# Reading a minibinder interface on YbeY

Target, the bacterial endoribonuclease YbeY: MSMPPLLEVRNAQRRVRVDLALLQQFSERALHLILKSARIDSGDLQKLRAVSVVFLSDRRMAALHRQFMNMKGATDVITFQHGEIVVSVETAQRNAIRFGTSAREEIKLYIVHGLLHLAGFADTTAAKARKMEAIQGRVVAAANLAAEAQHGGRGI

Starting minibinder, 64 residues: EPKIDTEGLTERIAALIDAPQAGAPLTIDRYVYPTGSEEAIVRRPDGSVVVKIIIWHLDNEARR

Predicted complex (target, then binder):
Amino acid sequence: MSMPPLLEVRNAQRRVRVDLALLQQFSERALHLILKSARIDSGDLQKLRAVSVVFLSDRRMAALHRQFMNMKGATDVITFQHGEIVVSVETAQRNAIRFGTSAREEIKLYIVHGLLHLAGFADTTAAKARKMEAIQGRVVAAANLAAEAQHGGRGI
Amino acid sequence: EPKIDTEGLTERIAALIDAPQAGAPLTIDRYVYPTGSEEAIVRRPDGSVVVKIIIWHLDNEARR
Repeated sequence: MSMPPLLEVRNAQRRVRVDLALLQQFSERALHLILKSARIDSGDLQKLRAVSVVFLSDRRMAALHRQFMNMKGATDVITFQHGEIVVSVETAQRNAIRFGTSAREEIKLYIVHGLLHLAGFADTTAAKARKMEAIQGRVVAAANLAAEAQHGGRGI
Repeated sequence: EPKIDTEGLTERIAALIDAPQAGAPLTIDRYVYPTGSEEAIVRRPDGSVVVKIIIWHLDNEARR
């Protein structure tokens, strides 16, 4: 049995406060859930030596978007298929307001979205996007529940 | 102003894309799909893939 990828979450922006330890632990749980699920084809992800998740500013995300796509504006998440996931925390903050969620939950969603792309999932058609969205939701929910059980989340 | 590129992400990507090479330069094939997902594929002159980049915009299709 091969070793799972090493995962590291890093903060490369100072515009928005993030709980790096919490997000590191969440990302490790999400990775584990994806790799262990019999219902998720994760062979491409299993083959990676390492995965990095990097939080960037909108300015830096927009620079990457222009460089690779010749298009303006920041984006939510960019996945480099060799094992790097970059996330805009400022975009997460705006989307949290727009959709009535929290920046933290948006960031978790973007991380899982990136991990599924590293696993080989695509969102290039409506059917594939719906499948990916359903799996994303289940992984985020399961990873959140695992944290609650691990930290004695009985509310005492 | 602090430099954010401590992880080498930008330098590694830039080295793959902007480095002048003897022979022919790298190319970027770009795709925008009906779902709003975007893809860039960086290739060597022989067509082999150096890196595939997927860009996701929640604003395009996400309803959650």

The binder's third strand pairs with the target backbone from D76 to Q81. Beside this pairing, target F68 and F80 offer a hydrophobic surface, while target H113, H117 and D123 form a more polar region.

Every gain, loss and tie below is a computational estimate, and the structures too are computed rather than measured. Mutations are always in the binder, and each variant is compared with the reference, the best design so far.

## Variant 1

Q: E1->Q changes a terminal residue with no stable target contact, and R64->V changes a loop residue resting on target F99. Is predicted binding enhanced?

A: No, it is essentially unaltered, and the reference stays. Neither new residue holds a contact, suggesting that this packing against target F99 adds little.

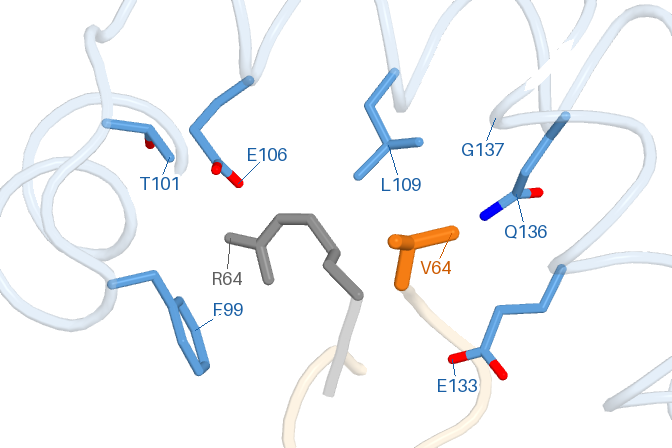
R64->V near target F99 and E106, with the old side chain gray, the new one orange and target residues blue. Each close-up shows one of several predicted models, with close polar atoms joined by dashes; a bond that most other predictions lack is treated as absent in the text.

## Variant 2

Q: R12->E changes a helix residue salt-bridged to target E84. I54->W changes a third-strand residue lying against target Q81 and H117. Is this variant predicted to bind more tightly than the reference?

A: Yes, more tightly, and both mutations carry forward. Binder E12 rests on target H82. Binder W54 keeps its backbone bond to target T79, hydrogen-bonds to Q81 and spreads across H117, A122 and T124. The broad indole plausibly fills this region better, though neither mutation is tested alone.

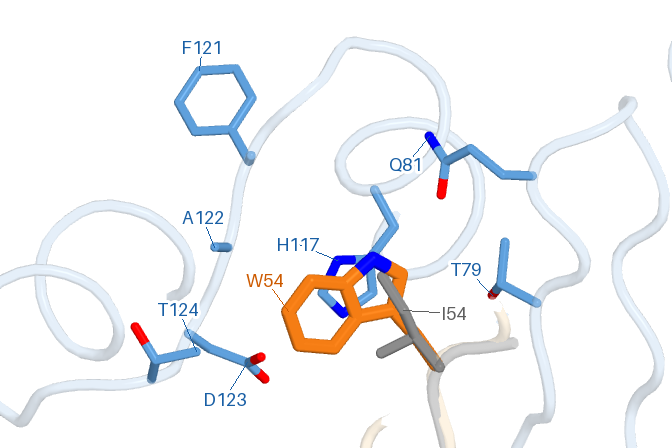
I54->W with target T79, Q81, H117, A122 and T124.

## Variant 3

Q: Binder loop residue L9 contacts target V54 and L56, while second-strand E39 grazes target M69. What happens to predicted binding with L9->Y and E39->Y?

A: It gets weaker, so both are dropped. Binder Y39 still only brushes target M69, but Y9 moves to target F80, H82 and E84, and binder D5 and E7 lose bonds to target R60. The larger ring may displace the loop.

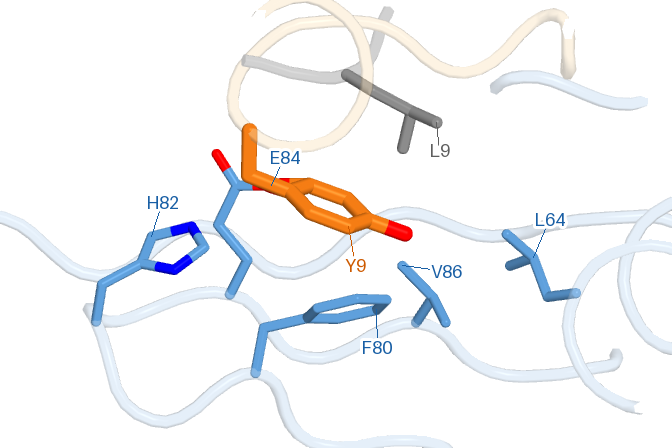
L9->Y near target F80, H82 and E84, with the old binder overlaid on the new pose.

## Variant 4

Q: D5->N and L58->G alter two loops, where binder D5 forms a salt bridge with target R60 and the binder's L58 backbone bonds to target D76. Is modelled binding enhanced?

A: No, it is essentially unaltered, and neither is kept. The salt bridge disappears, but both positions retain their backbone hydrogen bonds, which may matter more.

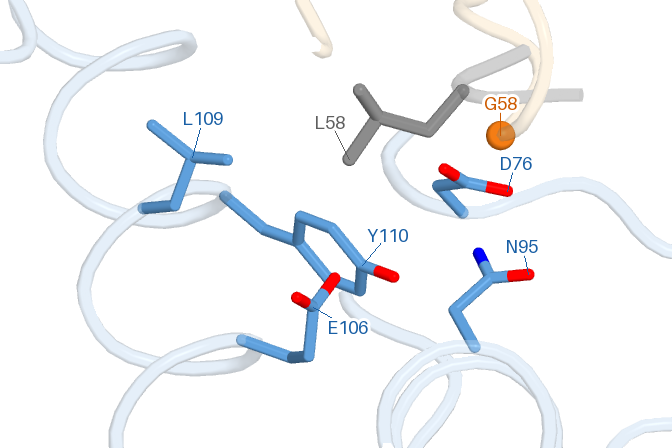
L58->G near target D76 and Y110.

## Variant 5

Q: W56->L shrinks a third-strand residue touching target V77, Y110 and H113. R63->I replaces a loop arginine that meets target F99 and pairs with E106. Is tighter binding predicted?

A: No, it is about as tight, and the reference stands. Binder L56 preserves the strand pairing but loses target Y110, while binder I63 only skims target H113 and E133. A large ring at 56 seems dispensable.

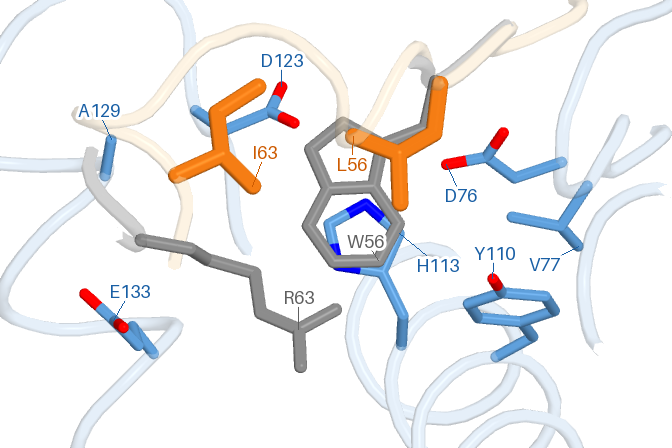
W56->L and R63->I with target V77, Y110, H113 and E133.

## Variant 6

Q: Binder loop residue E7 bonds through its backbone to target R60. What happens to predicted binding with E7->R?

A: It is roughly unchanged, so E7 stays. The bond survives the charge reversal, presumably because it does not involve this side chain.

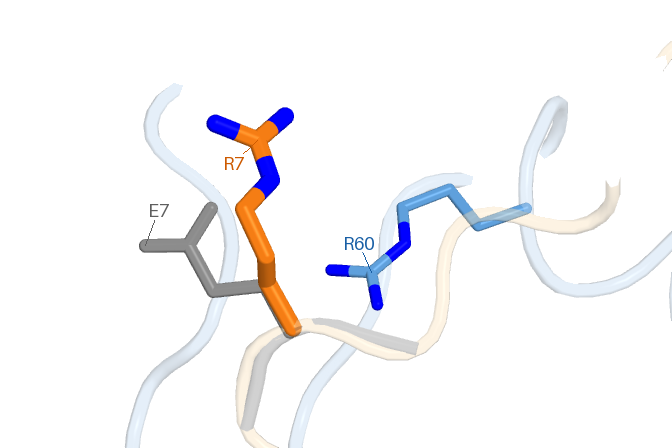
E7->R beside target R60.

## Variant 7

Q: E7->T revisits that loop contact with target R60, and I53->M changes a third-strand residue set against target F68 and F80. Is computed binding enhanced?

A: No, it is much the same, and neither is retained. Both new residues repeat the old contacts. Methionine apparently covers the aromatic pair about as well as isoleucine.

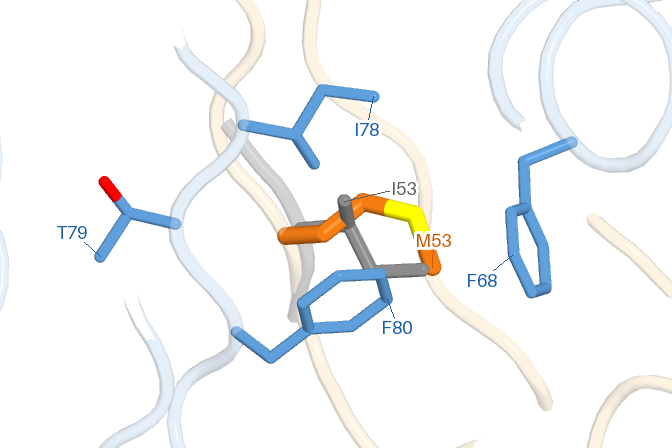
I53->M with target F68 and F80.

## Variant 8

Q: D5->Q lengthens and neutralizes the loop residue paired with target R60. I17->Y enlarges a helix residue lightly touching target L64, Q67 and F68. Is this variant expected to bind more tightly?

A: No, less tightly, and the reference stays. Binder Q5 bonds to target Q67 instead of R60, Y17 finds no stable partner, and binder I4 and G8 lose contacts. Since asparagine is tolerated at 5, loop rearrangement or tyrosine's bulk seems a likelier cause than lost charge.

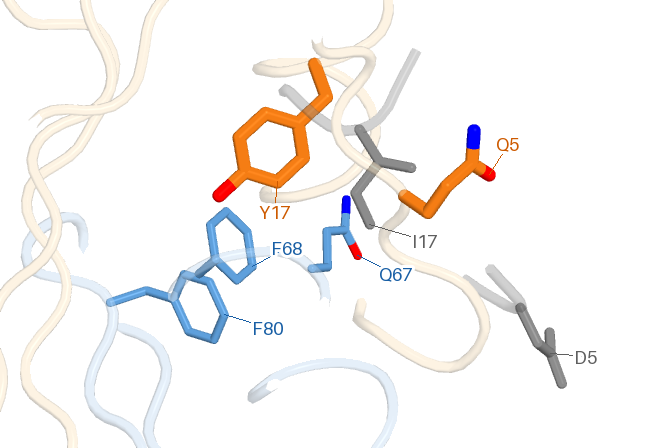
D5->Q and I17->Y near target Q67, F68 and F80, with the old binder overlaid on the new pose.

## Variant 9

Q: Binder loop residue T10 touches target E84 and hydrogen-bonds to it through backbone and side chain. What happens to predicted binding with T10->S?

A: It improves, and S10 joins the reference. Serine keeps the hydrogen bonds without the packing. Losing a methyl group may ease the fit, but the contacts do not clearly explain the gain.

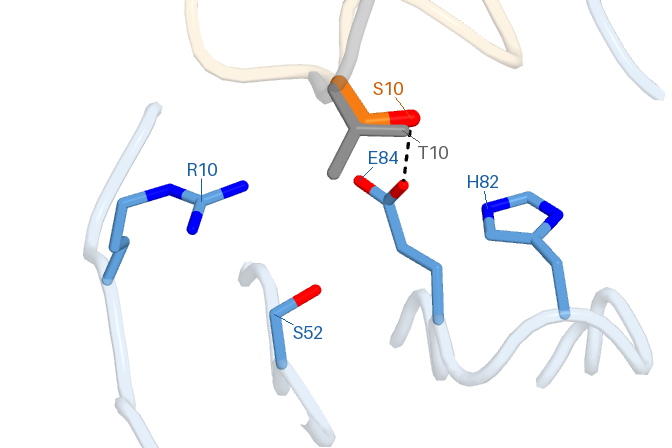
T10->S near target R10, H82 and E84.

## Variant 10

Q: W56->S removes a strand residue's ring from target V77, L109, Y110 and H113. R63->F replaces a loop arginine now salt-bridged to target E133. Is predicted binding enhanced?

A: Yes, enhanced, and both carry forward. Binder S56 keeps the backbone bond to target V77, loses that to D76 and hydrogen-bonds to H113. Binder F63 settles against target H113, D123 and A129, and binder W54 gains a hydrogen bond to target H117. Serine may make room for phenylalanine, but their contributions cannot be separated.

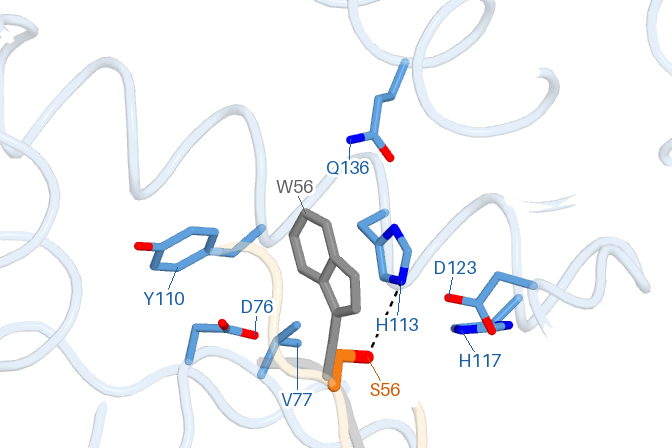
W56->S with target V77, Y110 and H113.

## Variant 11

Q: L16->M alters a helix contact with target F68 and F80, and A62->I enlarges a loop residue just reaching target A129. Does the variant bind more tightly in the prediction?

A: No, about as tightly, so neither is kept. Binder M16 covers the same rings, and I62 contacts target A126, A129 and R130. The added packing brings no evident benefit.

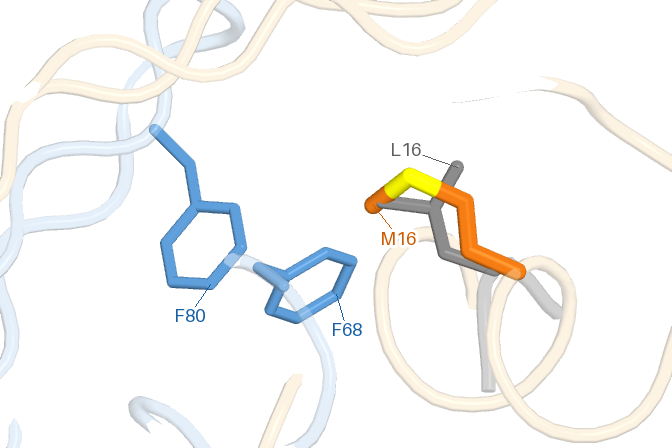
L16->M against target F68 and F80.

## Variant 12

Q: In the binder's loops, G8 makes a backbone bond to target R10, while R64 meets target F99 and pairs with E106. What happens to modelled binding with G8->W and R64->F?

A: It gets weaker, and both are discarded. Binder W8 lies against target L56, R60 and L64, but binder D5 and E7 lose their bonds to R60. Binder F64 has no lasting contact, and binder E12 approaches the like-charged target E84. Replacing flexible glycine may distort the loop, though losing the arginine could also contribute.

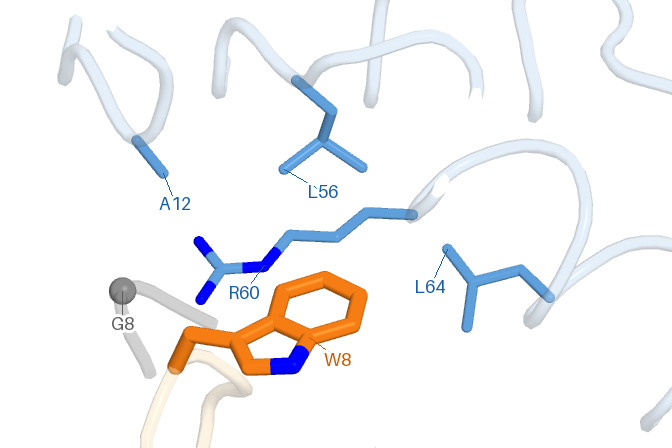
G8->W among target L56, R60 and L64.

## Variant 13

Q: In the binder's helix, I13 touches target F80 and E84, while P20 has no stable contact. Do I13->T and P20->L enhance predicted binding?

A: Yes, they do, and both enter the reference. Binder T13 stays against target F80 and hydrogen-bonds to H82 and E84, while binder L20 reaches target F68. A hydroxyl suits this polar edge, and leucine generally suits helices better than proline, so either could help.

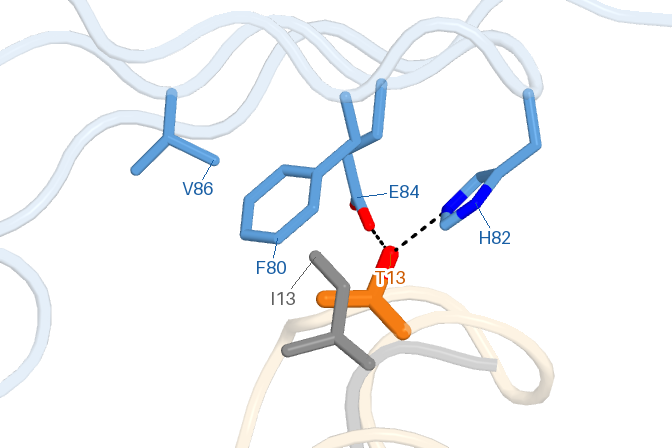
I13->T with target F80, H82 and E84.

## Variant 14

Q: S10->T restores a methyl to the loop residue bonded to target E84. S37->A removes a second-strand hydroxyl bonded to target D123. Is tighter binding expected?

A: No, it is about as tight, and both serines stay. Binder T10 keeps its bonds and A37 rests on target D123, while binder F63 loses target H113 and D123. Serine's earlier advantage at 10 may depend on context or be masked by the second mutation.

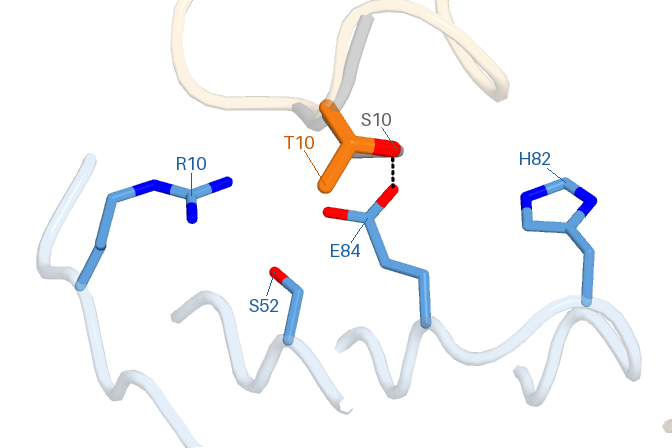
S10->T near target H82 and E84.

## Variant 15

Q: Binder V42, in the second strand, touches target F68, and binder K52, in the third, pairs with and lies against target Q81. What happens to predicted binding with V42->S and K52->N?

A: It gets far weaker, and the reference stands. Binder N52 keeps the old contacts, but S42 leaves target F68. Binder V51 loses target Q81 and H82, and binder W54 loses its bond to target H117. Both replacements favor strands less, so the sheet may be unsettled.

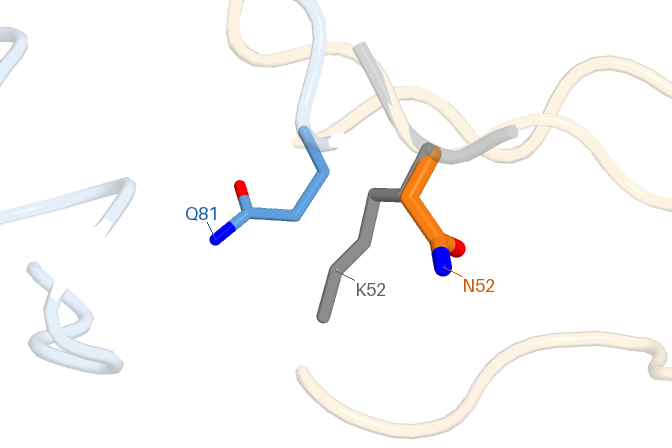
K52->N beside target Q81.

## Variant 16

Q: I28->L reshapes a first-strand residue touching target F68. Is computed binding enhanced?

A: No, it is essentially unaltered, and I28 stays. Leucine still meets target F68, although binder V42 no longer does. Losing that contact alone therefore seems unlikely to explain variant 15.

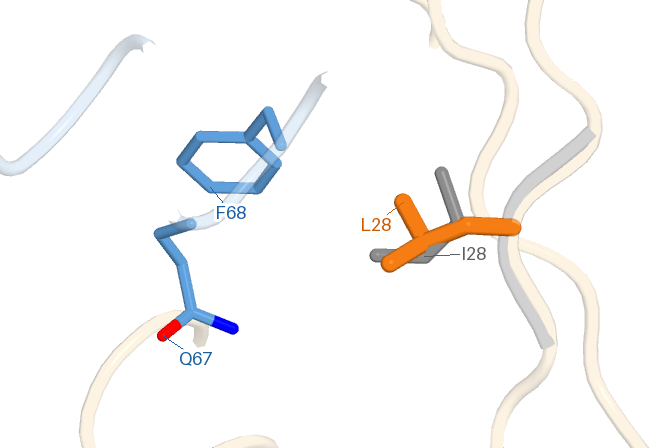
I28->L near target Q67 and F68.

## What the target wants

The best design combines R12->E, I54->W, T10->S, W56->S, R63->F, I13->T and P20->L. It is predicted to bind far better than the start, with a confidently modelled interface.

Final sequence: EPKIDTEGLSEETAALIDALQAGAPLTIDRYVYPTGSEEAIVRRPDGSVVVKIWISHLDNEAFR

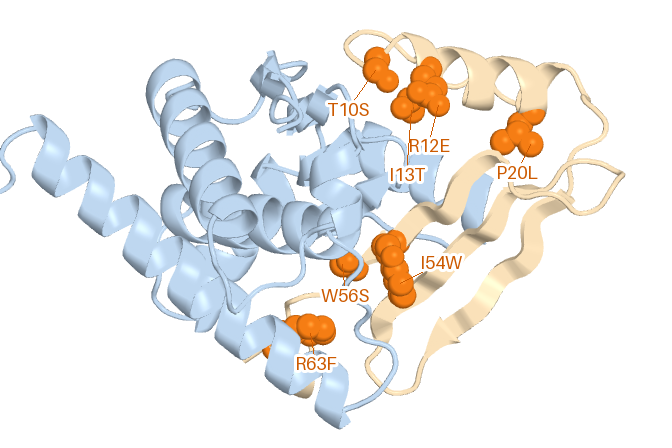
The final complex, with the target pale blue, the binder pale orange and side chains that differ from the start as orange spheres.

The predictions favor a paired strand through binder positions 52, 54 and 56, with hydrophobic side chains at 16, 17, 20, 28, 42 and 53 around the target's F68 and F80 surface. They favor small hydroxyl residues at binder 10 and 13 facing target E84, tryptophan at 54 beside target H117, and serine at 56 with phenylalanine at 63 around target H113. Of the retained mutations, only T10->S is tested alone.

Binder position 7 tolerates different side chains, and 16, 28 and 53 accept similar hydrophobic ones. The predictions, again from paired mutations, argue against bulky rings at 8, 9 or 17, changes that pull the first loop from target R60, and above all short polar residues at 42 and 52 together.